The starting design is an 88-residue helical minibinder set against a HIT-like protein.

Target sequence: MHNNTYDNNNVFARIIRGELNTQKIYEDENVLAFNDISPSAPVHILVVPKKIGYISFHDFLEKASSKEISIFFKTIQKIASLKELDKNGYRLVTNIGSDALQEIFHFHVHILAGKSLGPILT

Starting binder sequence: GESSSSGSELTEEEKKENAEELKEIMAEMFSEDNPRGKYSRELLEKYGVTREKVFKKLLEQAAELGITRRNLRGSARYLLPPAVAALQ

Predicted starting complex, target first:
Amino acid sequence: MHNNTYDNNNVFARIIRGELNTQKIYEDENVLAFNDISPSAPVHILVVPKKIGYISFHDFLEKASSKEISIFFKTIQKIASLKELDKNGYRLVTNIGSDALQEIFHFHVHILAGKSLGPILT
Amino acid sequence: GESSSSGSELTEEEKKENAEELKEIMAEMFSEDNPRGKYSRELLEKYGVTREKVFKKLLEQAAELGITRRNLRGSARYLLPPAVAALQ
Repeated sequence: MHNNTYDNNNVFARIIRGELNTQKIYEDENVLAFNDISPSAPVHILVVPKKIGYISFHDFLEKASSKEISIFFKTIQKIASLKELDKNGYRLVTNIGSDALQEIFHFHVHILAGKSLGPILT
Repeated sequence: GESSSSGSELTEEEKKENAEELKEIMAEMFSEDNPRGKYSRELLEKYGVTREKVFKKLLEQAAELGITRRNLRGSARYLLPPAVAALQ
């Protein structure tokens, strides 16, 4: 199965373009963060690069410059600090491919927090 | 078969594919075994809408947005609140 082509009609691309509504948490010229619409924890934030074309963590690290990568992950740290998640802790999750049940093929990182999150696998 | 000539308009074949895929998606989306399913079930219960009506509305909205089977699984839960609102 060929899934190496970015599809501009994916739901996160539509959110970035303003075609679907979300509860935005943070936005600058490089990064958009918004609340997951069906949260798995009291804090469930999705963080995405606004640049179109990155399917997952894997190709983001392949294709993005060192500067883009640094900006993206430092922005996650900034968001966590703004939400005061560093006090009690948080979990970062990103899913790549079918074994991880990736459903949206625009690179994103989940920030989960606000309760004891349990074991990594359940 | 030739693909759709319109980027914003679904063929009848694509609509049928969406309907088949959405059945599976809704089983998962409303599953009691799925922690993320609680949000979806509570939303329908709060507004008193049936899964059958939501199913039909989600298909309509996917077609209006040009969402095909490939993207439907990731999109469905984001279409749910406007679908429920439209049924009020």

The structures and outcomes described here are all model predictions, and none has been tested experimentally.

Binder helix 4 supplies most of the interface. Its Y78 lies against a hydrophobic patch of target V11, F12, I15 and I37, with S75 beside V11 and P81 beside I37. Binder R73 and R77 meet target E103, while R70 and N71 hydrogen-bond to the target's N-terminal loop. From helix 2, R36 and Y39 reach the target loop spanning D36 to S38, and from helix 3 the L65 backbone bonds to target R14. Each variant is compared with the template, meaning the best design so far.

Consider Y39F, which is predicted to improve binding. In helix 2, the phenylalanine rests on target I37 and S38, as the tyrosine did. Only the hydroxyl is removed, so a plausible inference is that a fully nonpolar ring is more comfortable beside I37. F39 enters the template.

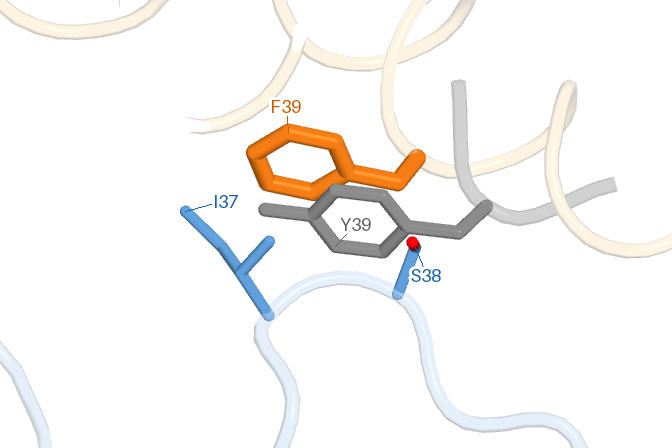
Y39F beside target I37 and S38, with the old side chain in gray, the new one in orange and target residues in blue. The close-ups each come from a single predicted structure, whose polar contacts are dashed; the text goes by what most predictions agree on, which may be fewer bonds.

According to the model, S5G with L65M appears to boost binding. Binder loop position 5 has no lasting target contact either way. In helix 3, methionine keeps leucine's backbone hydrogen bond and packing with target R14. These contacts do not explain the gain, and neither swap is isolated. Both are carried forward.

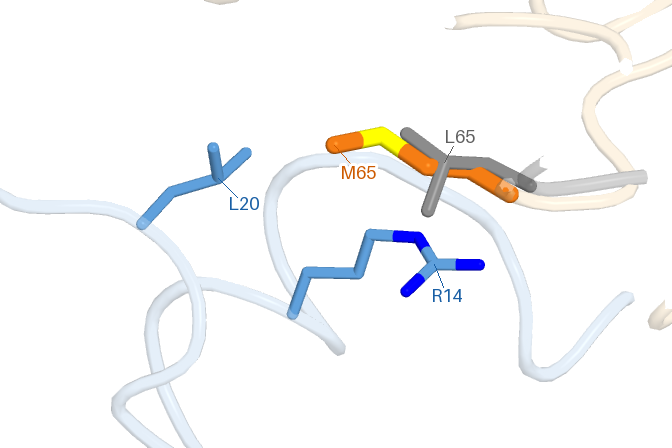
L65M beside target R14 and L20.

Under R70I and R73T, predicted affinity falls steeply. In the template, these helix 4 arginines engage the target, R70 at the T5 backbone and F105, and R73 at E103. The variant cannot be placed reliably. Shorter, uncharged side chains probably lack the reach to replace them, and the template stands.

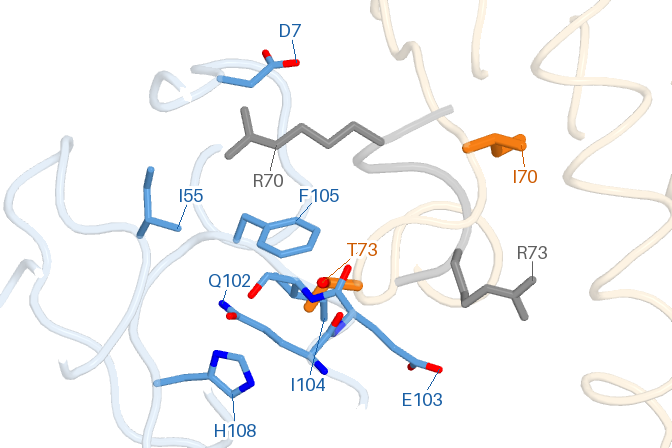
R70I and R73T overlaid on the template's pose, near target D7, E103, I104 and F105.

E9P with K53Q is expected to leave binding essentially unchanged. Binder position 9, in a loop, and position 53, in helix 3, make no persistent target contact before or after, which fits a neutral result. Neither swap is kept.

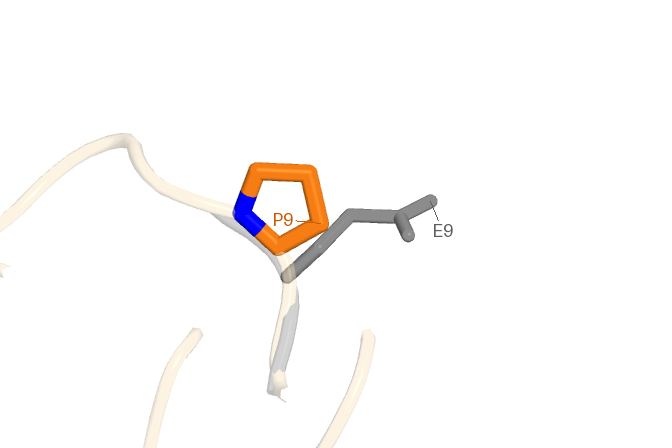
E9P, with no target residue near enough to draw.

The R36N, F39L and M65E form is predicted to grip the target far less tightly, and its placement is uncertain. Template R36 forms a salt bridge with target D36 and hydrogen-bonds to S38, a role that short, neutral asparagine is unlikely to fill. The ring against target I37 and the methionine against R14 also go, so the cause may be shared. The swaps are dropped.

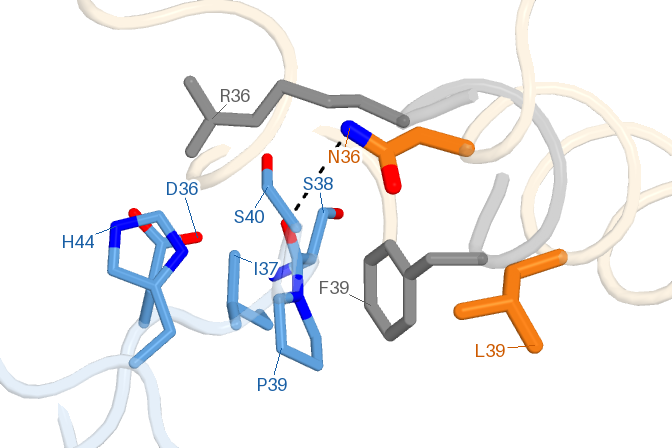
R36N and F39L near target D36, I37, S38 and S40.

For the variant with G7E, R70I, G74K and R77K, computed affinity is much lower than the template's, and no dependable pose emerges. Position 7 lies in a binder loop. In helix 4, G74 grazes target V11, E103 and I104, so lysine may crowd that space. K77 keeps its charge but may not reproduce arginine's links to target S38 and E103, and the I70 side chain cannot hydrogen-bond. Nothing is retained.

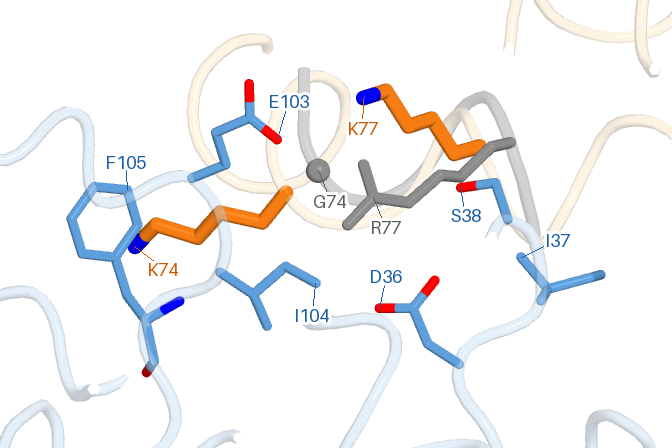
R77K and G74K overlaid on the template's pose, near target I37, S38, E103 and I104.

Consider A27V, V54A, S75A and P82L, which together improve modelled binding. Positions 27 and 54, in helices 1 and 3, hold no steady contact with the target, and A75 meets target V11 as serine did. In helix 4, L82 reaches target L20, which proline did not. Binder M65 also gains L20, while L79 loses it and R70 loses its bond to the target T5 backbone. Better hydrophobic cover of L20 may contribute, although no swap is isolated. All four join the template.

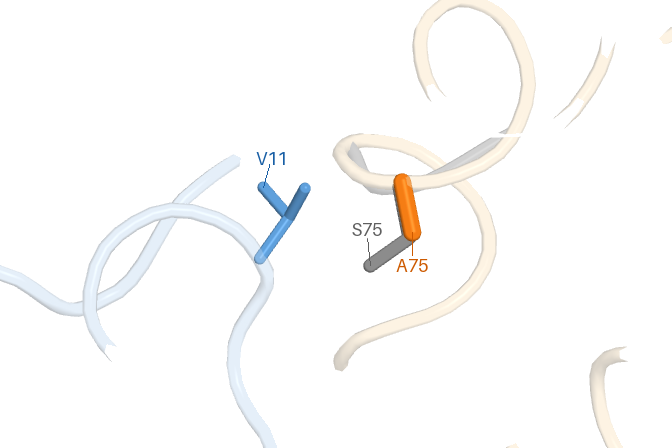
S75A beside target V11.

In the calculations, M65H with R77M appears to compromise binding. H65 keeps the contacts with target R14 but gives up L20. M77 only brushes target I37 and S38, losing the S38 hydrogen bond and the E103 salt bridge. Binder R70 regains its bond to target T5, apparently too little to compensate. The template is unchanged.

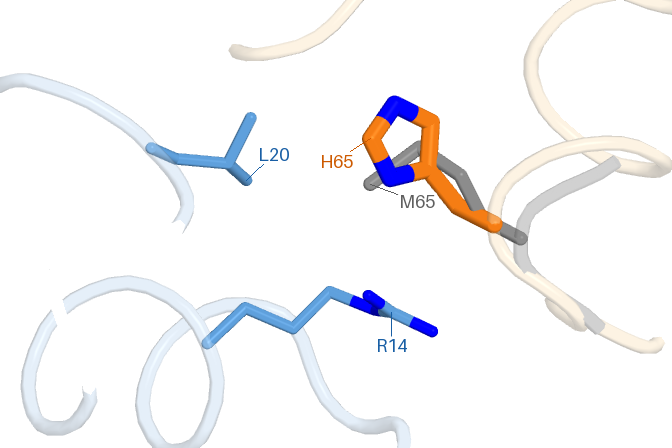
M65H beside target R14 and L20.

Under E21D, G37S and Q61V, predicted affinity moves upward. These positions, in helices 1, 2 and 3 respectively, have no sustained target contact in either form. Elsewhere, binder R70 recovers its bond to the target T5 backbone but leaves F105, binder G66 loses a backbone bond to target N9, and binder A75 eases off target V11. The contacts offer no clear explanation. All three swaps are adopted.

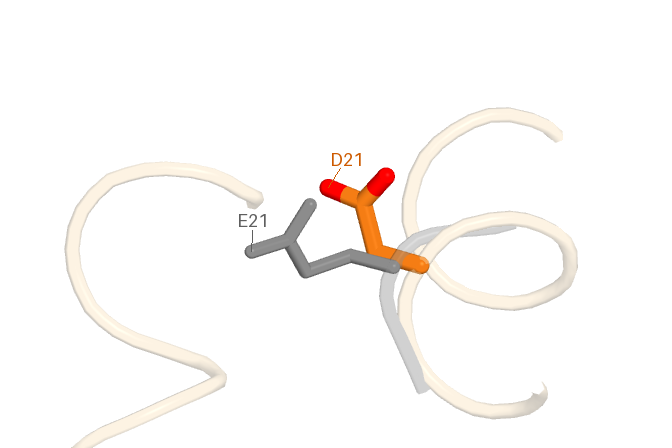
E21D, with no target residue close enough to show.

M65Y, G66L and G74W together are predicted to weaken binding greatly, leaving no trustworthy pose. Template M65 lies against target R14 and L20, the loop residue G66 skims target N9 and R14, and G74 sits close to target I104. Larger side chains at the glycines may hold the binder away or restrict its backbone. The variant is set aside.

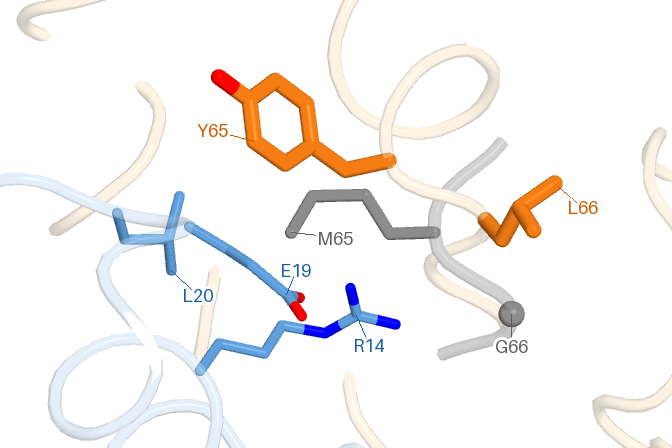
M65Y and G66L near target R14, E19 and L20.

The N71M, Y78S and L82V form is expected to hold the target much more loosely, and has no reliable placement. All three swaps fall in helix 4. Methionine lacks the amide that bonds to target D7, serine cannot cover the hydrophobic patch as tyrosine does, and valine may fall short of target L20. None is carried forward.

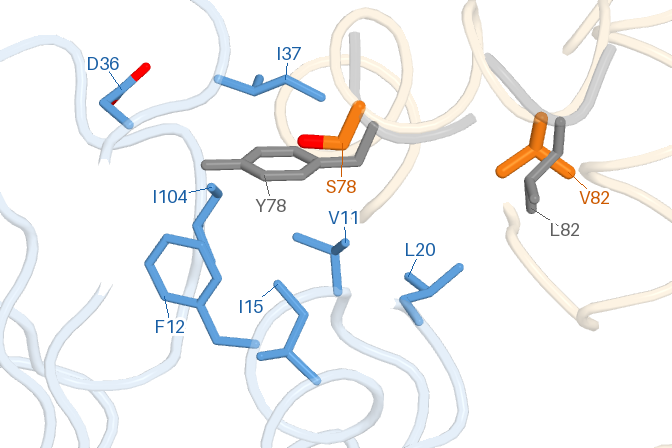
Y78S and L82V overlaid on the template's pose, near target V11, F12, I15, L20 and I37.

For the variant with S8Y, R70K, N71T and A75R, computed affinity is far below the template's, and the pose is unresolved. Position 8 is in a binder loop. Template R70 hydrogen-bonds to target N3 and the T5 backbone, and N71 to target D7. Lysine and threonine may miss that geometry, while arginine at 75 puts bulk and charge near nonpolar target V11. The template stays.

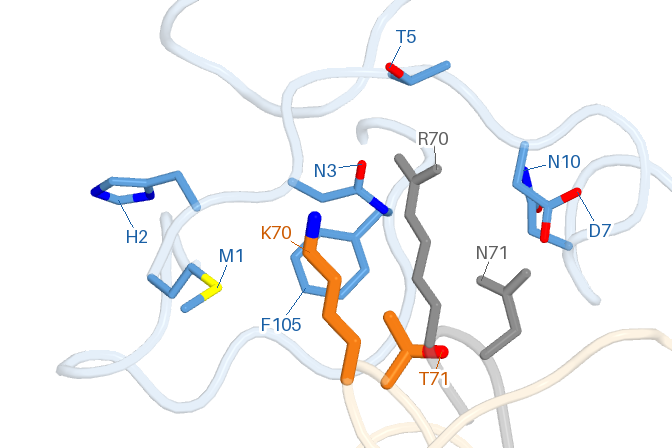
R70K and N71T near target N3, T5, D7 and N10.

Consider R36E with G74A, which sharply worsens predicted binding. E36 bonds to target S40 in place of arginine's interactions with D36 and S38, plausibly because D36 repels the new negative charge. A74 settles against target I104, while binder Y78 loses target F12, so even a methyl group might shift helix 4. The two effects cannot be separated, and neither swap is kept.

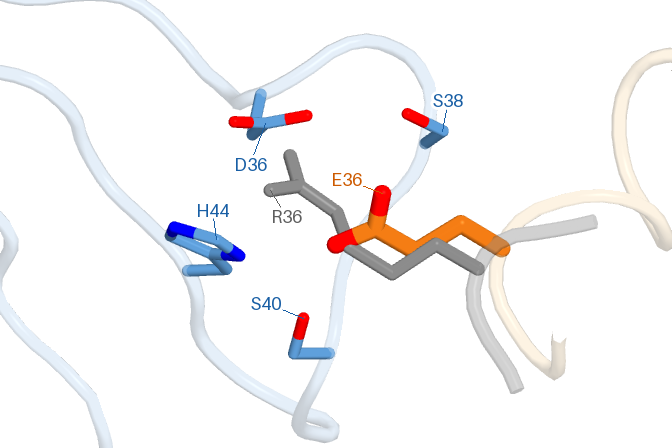
R36E near target D36, S38, S40 and H44.

According to the model, F39H with M65W appears to compromise binding. H39 keeps target I37 but loses S38, and binder R36 and R77 each give up a hydrogen bond to S38. W65 adds target E19 to its contacts, and binder R70 regains target F105. The disturbance around S38 may outweigh this extra packing. Both swaps are discarded.

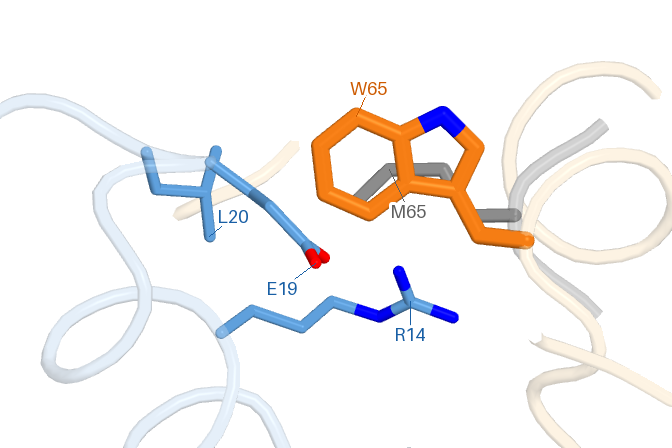
M65W beside target R14, E19 and L20.

Under R36K, M65E and N71D, modelled affinity drops steeply. K36 is still positive, yet loses the salt bridge with target D36 and only grazes S38 and S40, suggesting that arginine's branched head matters beyond its charge. D71 puts a negative charge beside target D7, where asparagine made a hydrogen bond. E65 gains a salt bridge with target R14 but leaves L20. The template is retained.

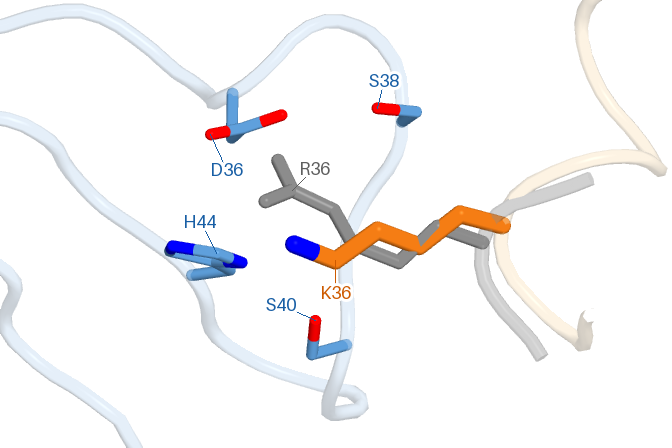
R36K near target D36, S38, S40 and H44.

F39I, M65A, R70F and Y78D together are expected to weaken binding severely, and the variant cannot be positioned with confidence. Aspartate at 78 would bring charge into the target's hydrophobic patch. The other swaps remove the ring beside target I37, shorten the side chain at L20 and strip the group that bonds to N3 and T5. Any could contribute, and none is adopted.

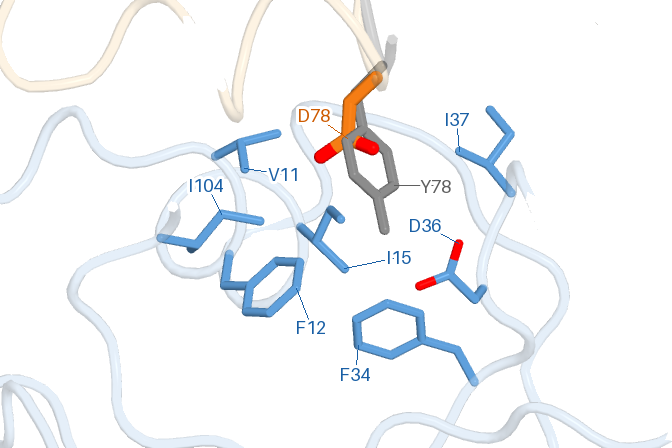
Y78D overlaid on the template's pose, near target V11, F12, I15 and I37.

The F39H and I67K form is predicted to grip far less tightly, with no settled pose. Histidine again offers target I37 a smaller, more polar ring. Binder I67, in the loop before helix 4, has no regular target contact, so lysine might instead disturb the binder's own packing, although the contacts cannot show this. The template holds.

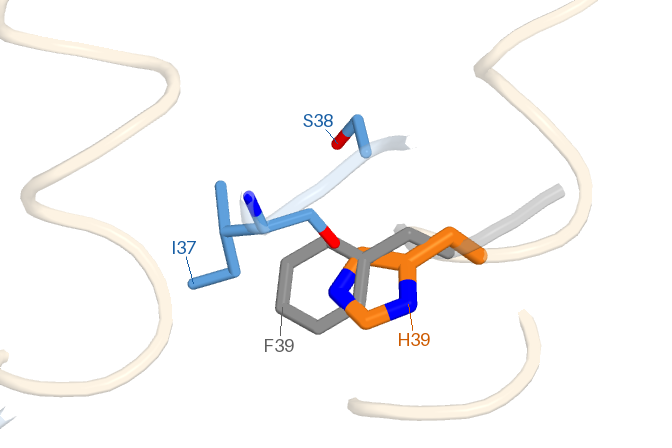
F39H beside target I37 and S38.

For the variant with R73N, G74Y, R77Y and Y78F, predicted affinity is much lower, and its position on the target is uncertain. Helix 4 loses both arginines facing target E103 and gains a large ring where glycine approached the target. F78 preserves the aromatic ring, so the value of the tyrosine hydroxyl cannot be judged amid these changes. The swaps are not kept.

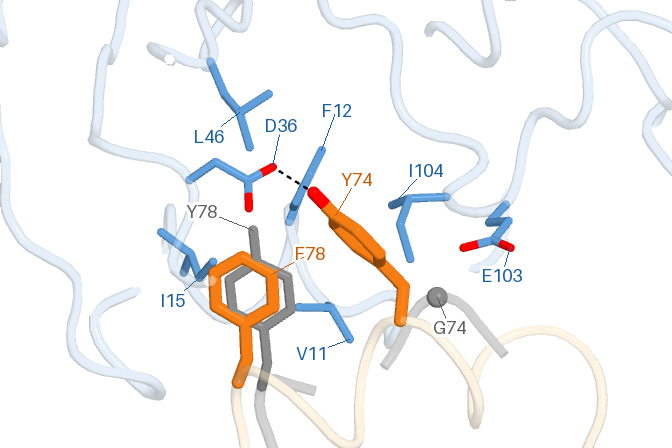
Y78F and G74Y near target V11, F12, I15, E103 and I104.

Consider R77V with Y78H, which worsens computed binding. V77 still touches target I37 but cannot bond to S38 or pair with E103. H78 keeps target V11 and I37 while losing F12 and I15, as might be expected of a smaller, more polar ring. Binder R36 gains a hydrogen bond to target S40, seemingly not enough to offset this. The template is unchanged.

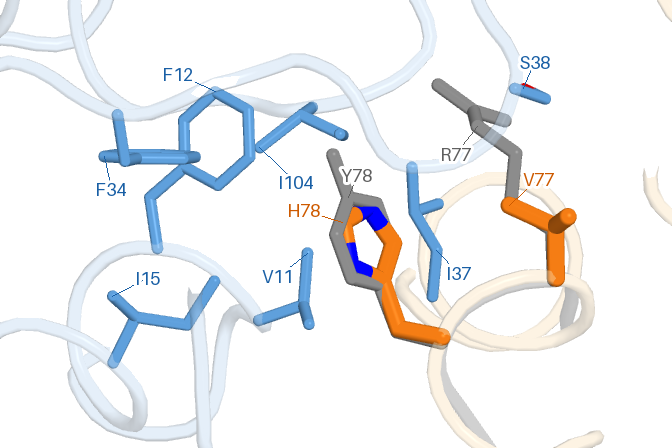
Y78H and R77V near target V11, F12, I15, I37 and S38.

The best design overall carries S5G, E21D, A27V, G37S, Y39F, V54A, Q61V, L65M, S75A and P82L. It is predicted to bind far better than the starting design, and its interface is modelled with confidence.

Final binder sequence: GESSGSGSELTEEEKKENAEDLKEIMVEMFSEDNPRSKFSRELLEKYGVTREKAFKKLLEVAAEMGITRRNLRGAARYLLPLAVAALQ

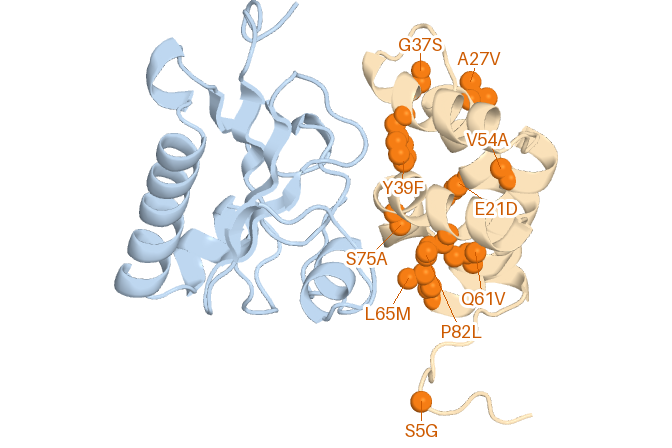
The whole final complex, with the target in pale blue, the binder in pale orange and side chains that differ from the start as orange spheres.

The predictions favor a hydrophobic center bordered by specific polar contacts. At the center, they favor a large aromatic residue at binder position 78 over target V11, F12, I15 and I37, phenylalanine at 39 against target I37 and S38, and nonpolar M65 and L82 around target L20. At the border, they favor arginine at 36 for target D36 and S38, arginines at 73 and 77 toward target E103, arginine at 70 for target N3 and T5, and a neutral amide at 71 for target D7. Glycine at 74 appears to let helix 4 lie close.

The predictions disfavor acidic residues facing target D36 or D7, added bulk at binder position 74, small or more polar residues at 78, and replacement of the interface arginines, even by lysine. Only Y39F is assessed alone, so the other preferences are inferences from swaps made in combination.